The target is a bacterial lactate utilization protein.

Target sequence: MNLQAAQDTYHRLRIGRAIENFSRRRFEALFFETAAEAIEYFFSNLTPSDVVGYGGSDTVQQLGIRDRLSLGDVRFLDRSKFGHGYEEQLDIRRQTLSADVFIASSNAVSIAGALVNIDGDGNRVAGLSLGPRRVVLFLGRNKLTEDLDSAIYRARNVAAASLAIQLGKDTPCAKTGRCHDCASPDRICSNLSIIEHCNPPGRITLLFINEDLGL

Starting binder: SDREELERLLDRLMAAFERGAPAMVDAMLEAFKDFPALGLMAKGFRFSAASPRDLGRQAALGIRRQFRRRSPEERRRLVRAVAAALREFRRLAS

Predicted structure:
Amino acid sequence: MNLQAAQDTYHRLRIGRAIENFSRRRFEALFFETAAEAIEYFFSNLTPSDVVGYGGSDTVQQLGIRDRLSLGDVRFLDRSKFGHGYEEQLDIRRQTLSADVFIASSNAVSIAGALVNIDGDGNRVAGLSLGPRRVVLFLGRNKLTEDLDSAIYRARNVAAASLAIQLGKDTPCAKTGRCHDCASPDRICSNLSIIEHCNPPGRITLLFINEDLGL
Amino acid sequence: SDREELERLLDRLMAAFERGAPAMVDAMLEAFKDFPALGLMAKGFRFSAASPRDLGRQAALGIRRQFRRRSPEERRRLVRAVAAALREFRRLAS
């Protein structure tokens, strides 16, 4: 067995354990060998009457899903396509919480069955928690950690630090590559969300993809 | 009603997964050619390392989602497709 086949098998086994644990916690949890299959699954489940909200995600952006939604027939609420004023951005964020389908990724996923997210404006954490009728998360295999503590570690020290660097923030984590629990004016971390149980059952759909995606 | 028949079929589908998940997945791939989302879901099941019980639960959830979002005519077609998948499973498992 070559290196690629071994890595793919290793990740299939880890995703399988995650699916078992998330299934017990009432999430919808599906496996896709490729991003293309997960993308087609998502679009096959949309109807023209759906309102789609977006919680911000390098994974979703990387997959071209935003551009395809913008060219399609569904109503797509993407705040990046609107003006940058506080009031206009707030209006779009509020509308997003009433979406039929809210798409994002997760900063970390514990195999034990927890979603861990950090955001700055509350838009992703809020949409994951309450409002949208359904949540769909696109999850690269690189997001998996063994337990909750390691998922929190990943969210703070890998995802958030990488994002601060990507955004050119003047934060300690952007300089050192690790979280310092800073009070910098440029801090991008406002909310930490841990979701350990899906209520109502099936509201959150996890699309696990056997590829590395996003941060 | 179509909903009541669907639920009876889904109970049998989940039991079929526990008896022979590979055959049930192949049966779904054959029966759901006109339901792209369900076909893609089943294709993912082929490579998933999740247990047969969890695959059956996820299949039932996915099928219920499709049912809820469809017209009465499409619902009847979906119910017939699930029944066909179970007939194909019986053929493959024999």

All structures and binding outcomes here are computed predictions, with no experimental measurements behind them.

## Design 1: Ala50

Q: The binder's Ala50 sits in a loop, grazing the target's Gly16, Ile19 and Glu20. What happens on changing alanine 50 to histidine?

A: The calculation strongly disfavors it. His50 rests against the target's Glu20, but its ring may be too bulky for a loop lying so close to the target's helix.

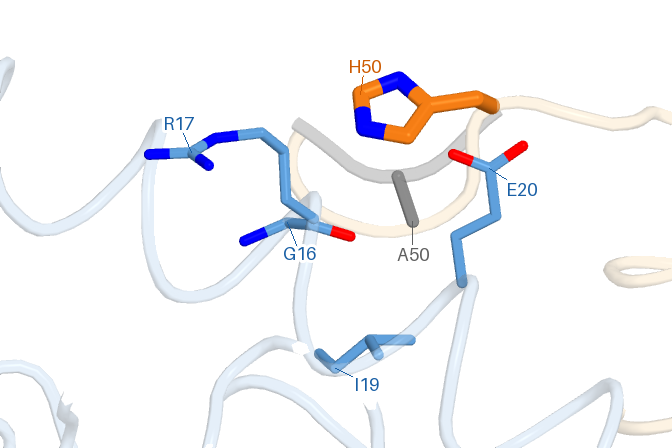
Alanine 50 (gray) to histidine (orange), with the target's Gly16, Ile19 and Glu20 in blue. Throughout, dashed lines are the polar contacts of just the one model drawn; only those that persist from model to model count as bonds in the text.

## Design 2: Arg65

Q: In the binder's fourth helix, Arg65 forms a salt bridge with the target's Glu28, near the target's similarly charged Arg134. How does arginine 65 to lysine fare?

A: It underperforms in silico. Lys65 keeps both the salt bridge and the positive neighbor, so charge alone does not explain the drop. Arginine's broad, flat tip may engage the glutamate better.

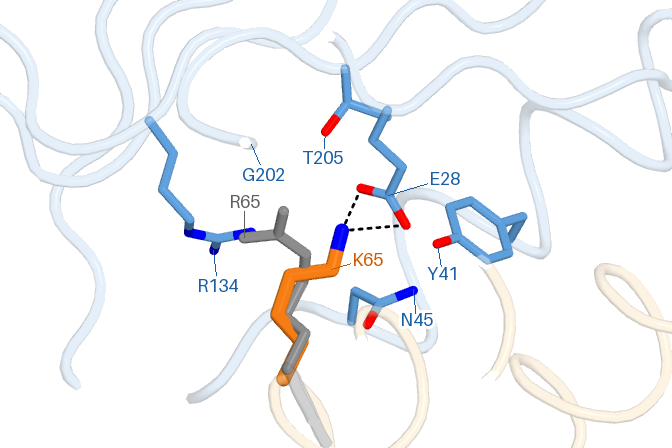
Arginine 65 to lysine, with the target's Glu28 and Arg134.

## Design 3: Ser48

Q: The binder's loop residue Ser48 only brushes the target's Ile19. What about serine 48 to threonine?

A: The calculation disfavors this change. Thr48 makes fuller contact with Ile19, so the contacts do not explain the result. Branching next to the backbone may strain the loop.

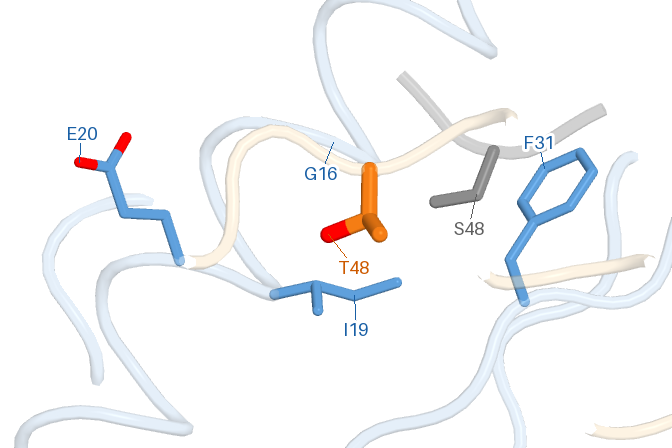
Serine 48 to threonine, with the target's Ile19 and Phe31.

## Design 4: Arg65

Q: The binder's Arg65 pairs with the target's Glu28. What does arginine 65 to tyrosine do?

A: It underperforms the baseline by a wide margin in silico. Tyr65 lies against the target's Asn45 and Arg134, but the salt bridge disappears, and the binder's Leu61 also loses touch with Glu28. With lysine costing less than tyrosine, this position seems to want a positive charge, preferably arginine's.

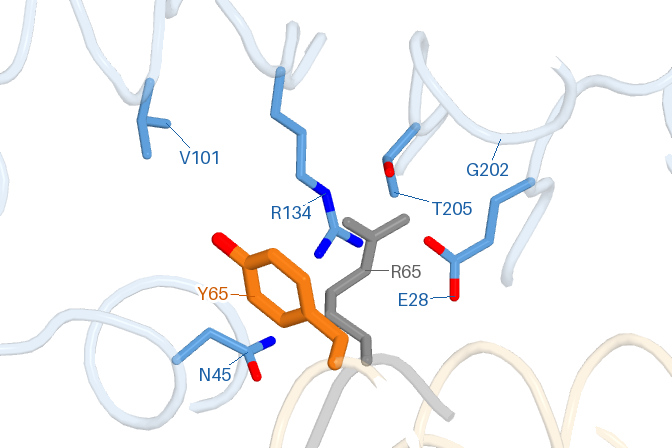
Arginine 65 to tyrosine, with the target's Glu28, Asn45 and Arg134.

## Design 5: Gly44

Q: Gly44, in the binder's third helix, has only glancing contact with the target's Phe31. How is glycine 44 to tyrosine received?

A: It is heavily disfavored by the calculation. Tyr44 touches the target's Phe31, Phe32, Glu33 and Glu37, hydrogen bonding to Glu37 and the Glu33 backbone. However, the binder's Leu40 and Leu61 lose their contacts with the target's Glu37 and Glu28, respectively. The ring probably wedges the surfaces apart despite its new interactions.

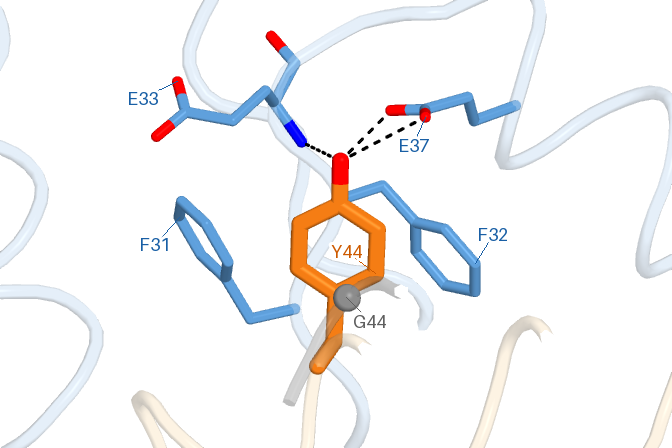
Glycine 44 to tyrosine, with the target's Phe31, Phe32, Glu33 and Glu37.

## Design 6: Phe47

Q: Also in the third helix, the binder's Phe47 leans on the target's Phe31. Where does phenylalanine 47 to valine lead?

A: The calculation sees little difference, and the baseline stays. Val47 still reaches Phe31, although the binder's Leu40 slips off the target's Glu37. An aromatic ring appears dispensable here.

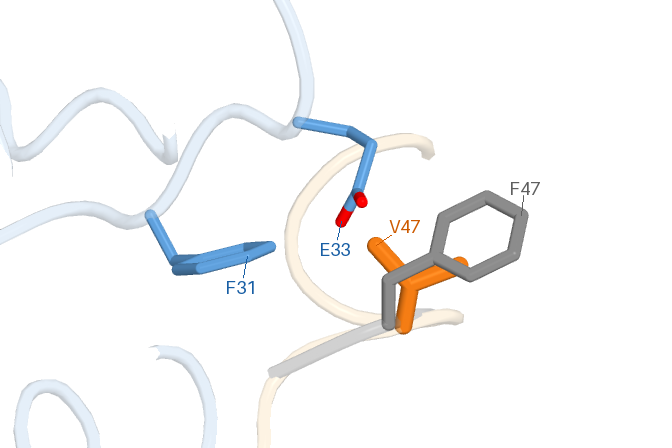
Phenylalanine 47 to valine, with the target's Phe31 and Glu33.

## Design 7: Phe47

Q: Starting again from the binder's Phe47 against the target's Phe31, what comes of phenylalanine 47 to glutamine?

A: This design outperforms in silico and becomes the baseline. Gln47 keeps the Phe31 contact, reaches the target's Glu33 and hydrogen bonds through its own backbone to the target's Arg12. The binder's Ala49 also meets Arg12, while its Leu40 leaves the target's Glu37. Glutamine may suit this mixed surface because it combines a nonpolar stem with a polar tip, which phenylalanine and valine lack.

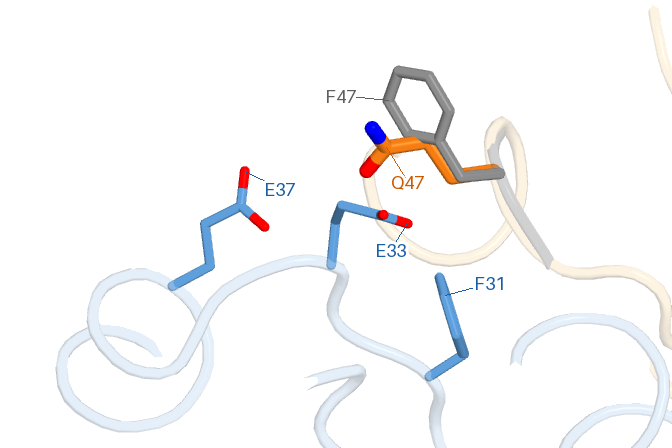
Phenylalanine 47 to glutamine, with the target's Phe31, Glu33 and Glu37.

## Design 8: Gly44

Q: With Gln47 in place, the binder's Gly44 still just skims the target's Phe31. What follows from glycine 44 to methionine?

A: The design falls far short of the baseline in silico. Met44 contacts the target's Phe32 and Glu37, and the binder's Gln58 gains the target's Leu30. But the binder's Ala37, Met41 and Lys43 lose their packing against the target's Tyr41, Leu30 and Glu37, respectively. A flexible chain disturbs the interface just as a ring does, suggesting that this helix needs to lie very close.

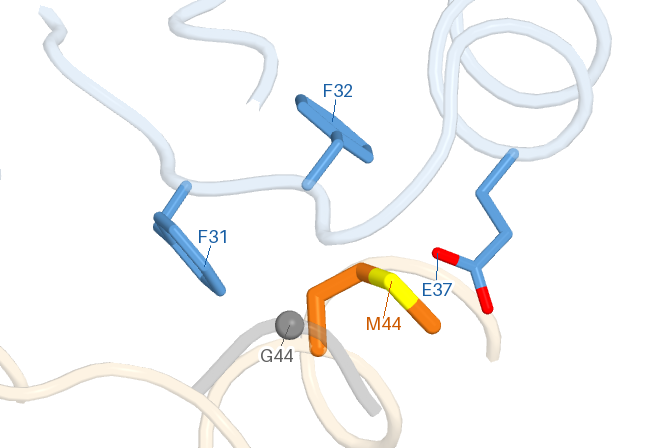
Glycine 44 to methionine, with the target's Phe31, Phe32 and Glu37.

## Design 9: Leu61

Q: Leu61, in the binder's fourth helix, rests on the target's Glu28. How does leucine 61 to isoleucine compare?

A: The two are about level in silico, so leucine stays. Ile61 makes the same contact, and the position of the side chain's branch seems to matter little.

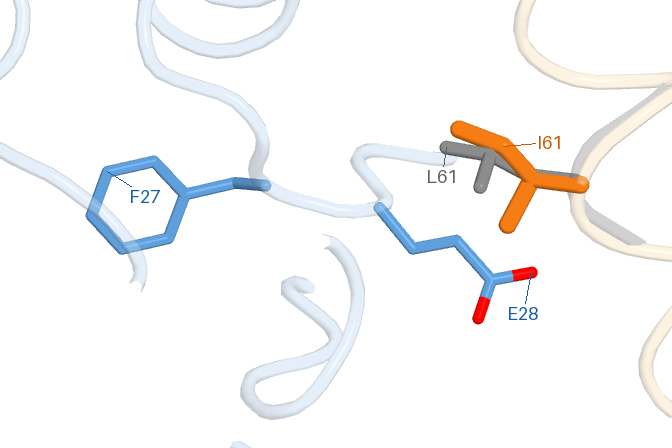
Leucine 61 to isoleucine, with the target's Phe27 and Glu28.

## Design 10: Gln66

Q: Further along that helix, the binder's Gln66 hydrogen bonds to the target's Asn45. What is the effect of glutamine 66 to asparagine?

A: The calculation has no clear preference, and glutamine remains. The shorter amide still bonds to Asn45. Next door, the binder's Arg65 trades a hydrogen bond to the target's Gly202 backbone for one to the target's Tyr41, apparently an even exchange.

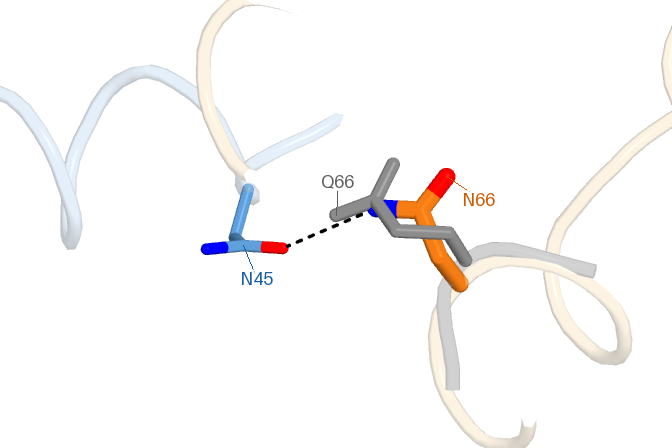
Glutamine 66 to asparagine, with the target's Asn45.

## Design 11: Ala50

Q: In the current baseline, the binder's Ala50 sits against the target's Ile19. What does alanine 50 to asparagine bring?

A: It is disfavored by the calculation. Asn50 touches the target's Gly16 and Ile19 and hydrogen bonds to the Gly16 backbone. Meanwhile, the binder's Phe45 and Asp54 lose contact with the target's Leu30 and Glu20, respectively, and its Gln58 loses a hydrogen bond to the target's Phe27 backbone. As with histidine, a larger, more polar side chain seems hard to accommodate.

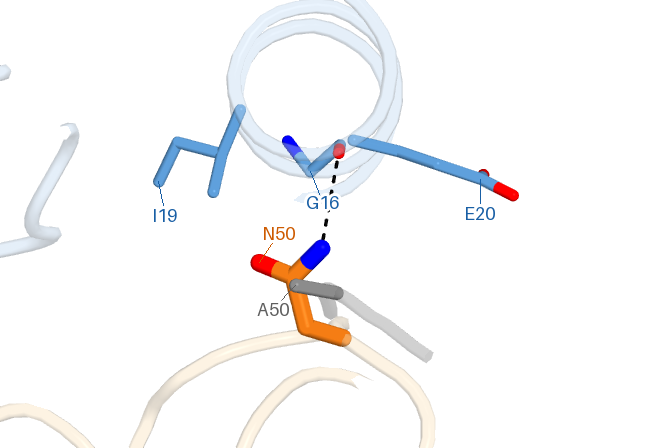
Alanine 50 to asparagine, with the target's Gly16, Ile19 and Glu20.

## Design 12: Asp54

Q: Asp54, in the binder's fourth helix, lies against the target's Glu20, which is also negative. How does aspartate 54 to threonine turn out?

A: The calculation favors it, and Thr54 joins Gln47 in the baseline. Threonine contacts the target's Ile19 and Glu20 and hydrogen bonds to the latter, as the binder's Ser51 now does too. The gain probably comes from replacing charge repulsion with a hydroxyl that can donate a hydrogen bond, plus a methyl suited to the isoleucine.

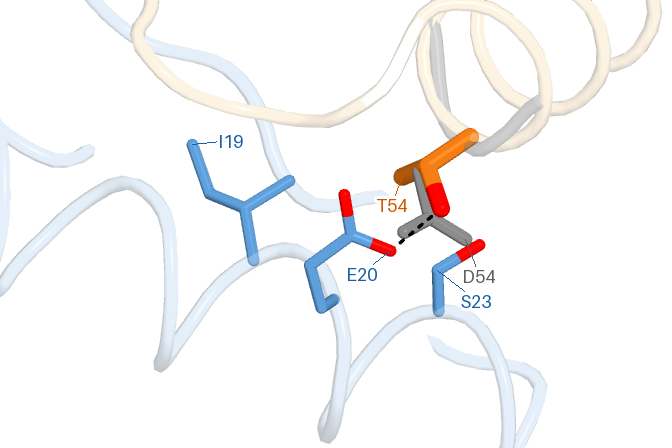
Aspartate 54 to threonine, with the target's Ile19, Glu20 and Ser23.

## Design 13: Leu61

Q: The binder's Leu61 still lies against the target's Glu28. What about leucine 61 to histidine?

A: The result is roughly a tie in silico, and leucine is kept. His61 maintains the Glu28 contact, though the binder's Thr54 leaves the target's Ile19 and its Gln58 loses the bond to the target's Phe27 backbone. This position appears to tolerate both greasy and polar side chains.

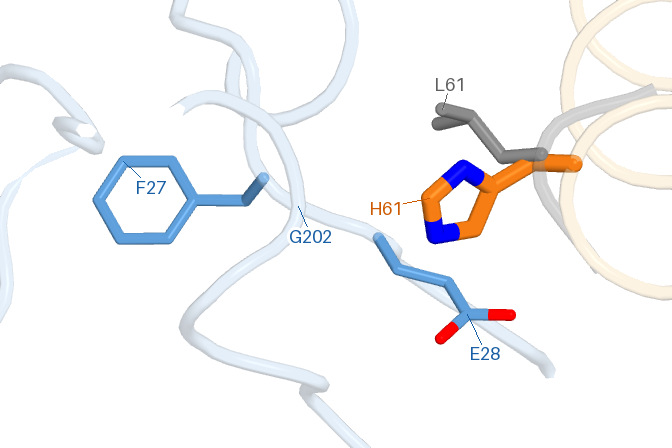
Leucine 61 to histidine, with the target's Phe27, Glu28 and Gly202.

## Design 14: Gln66

Q: The binder's Gln66 hydrogen bonds to the target's Asn45 in this baseline too. How does glutamine 66 to asparagine do alongside Thr54?

A: It is neither favored nor disfavored by the calculation, leaving the baseline intact. This time Asn66 hardly reaches Asn45 and the hydrogen bond is gone, which suggests that the bond contributes little.

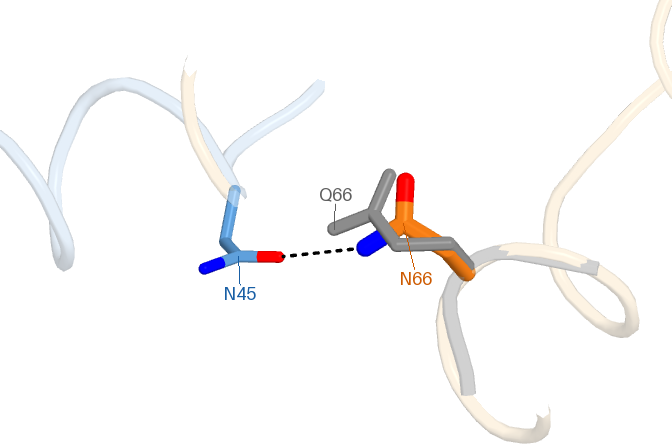
Glutamine 66 to asparagine, with the target's Asn45.

## Design 15: Ala49

Q: In the binder's loop, Ala49 nestles against the target's Arg12 and Leu13. What happens with alanine 49 to threonine?

A: It performs much like the baseline in silico and is not carried forward. Thr49 keeps both contacts and adds a hydrogen bond to the Arg12 backbone. Shedding water from those polar groups may cost about as much as the bond returns.

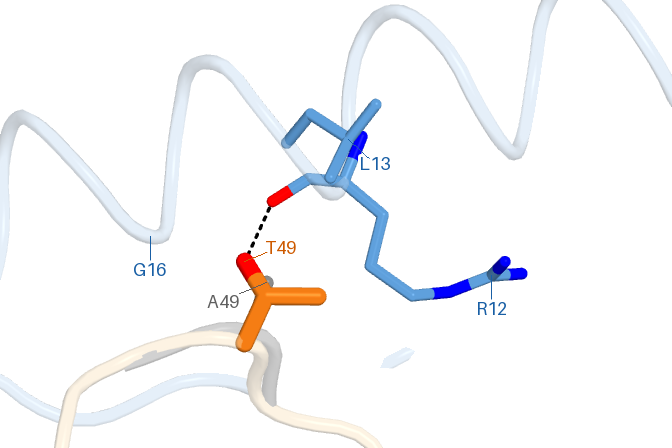
Alanine 49 to threonine, with the target's Arg12, Leu13 and Gly16.

## Design 16: Ala49

Q: From the same baseline, with the binder's Ala49 touching the target's Arg12 and Leu13, how does alanine 49 to leucine fare?

A: The calculation rates it about equal, so alanine stays. Leu49 touches the same residues. Unlike position 50, this spot seems to have spare room, though filling it brings no clear benefit.

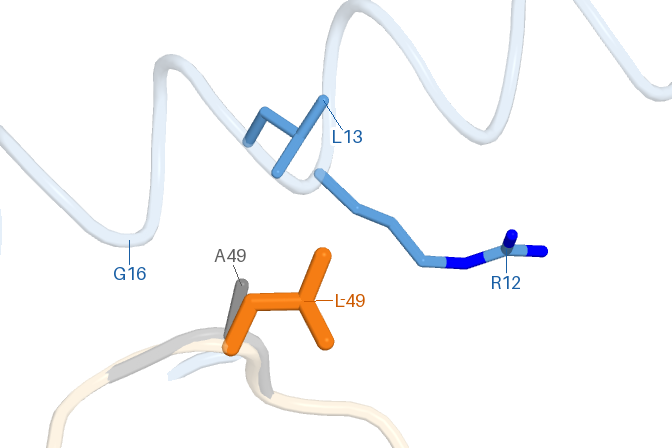
Alanine 49 to leucine, with the target's Arg12, Leu13 and Gly16.

## What the predictions favor

The best binder overall is design 12, which carries phenylalanine 47 to glutamine and aspartate 54 to threonine. It far outperforms the starting binder in silico, and its interface is predicted with confidence.

Final binder: SDREELERLLDRLMAAFERGAPAMVDAMLEAFKDFPALGLMAKGFRQSAASPRTLGRQAALGIRRQFRRRSPEERRRLVRAVAAALREFRRLAS

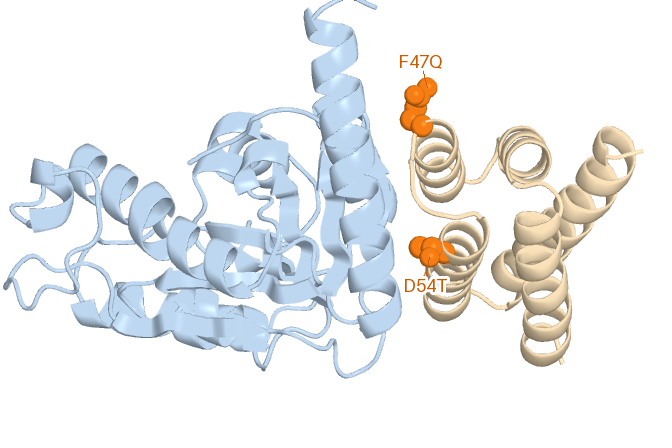
The final complex, with the target in pale blue, the binder in pale orange and the changed side chains as orange spheres.

In the modelled complex, the binder's Ala37, Leu40, Met41 and Phe45 provide nonpolar contact around the target's Tyr41 and Leu30. Hydrogen bonds run from the binder's Gln58 to the target's Ser23 and the backbone of its Phe27 and Ala29. The binder's Lys43 and Arg69 form salt bridges with the target's Glu37 and Asp50, respectively. None of these positions is varied here, so their importance is inferred from the structure alone.

Among the binder positions tested, the predictions favor arginine at 65 facing the target's Glu28, glutamine at 47 beside the target's Phe31, and a neutral hydrogen bond donor, threonine, at 54 facing the target's Glu20. They also favor keeping the binder's Gly44, Ser48 and Ala50 small, while positions 49, 61 and 66 tolerate the alternatives tried. They argue against placing a negative charge beside the target's Glu20, giving up the salt bridge to its Glu28, or adding bulk where the surfaces already lie close, even when that bulk makes new hydrogen bonds.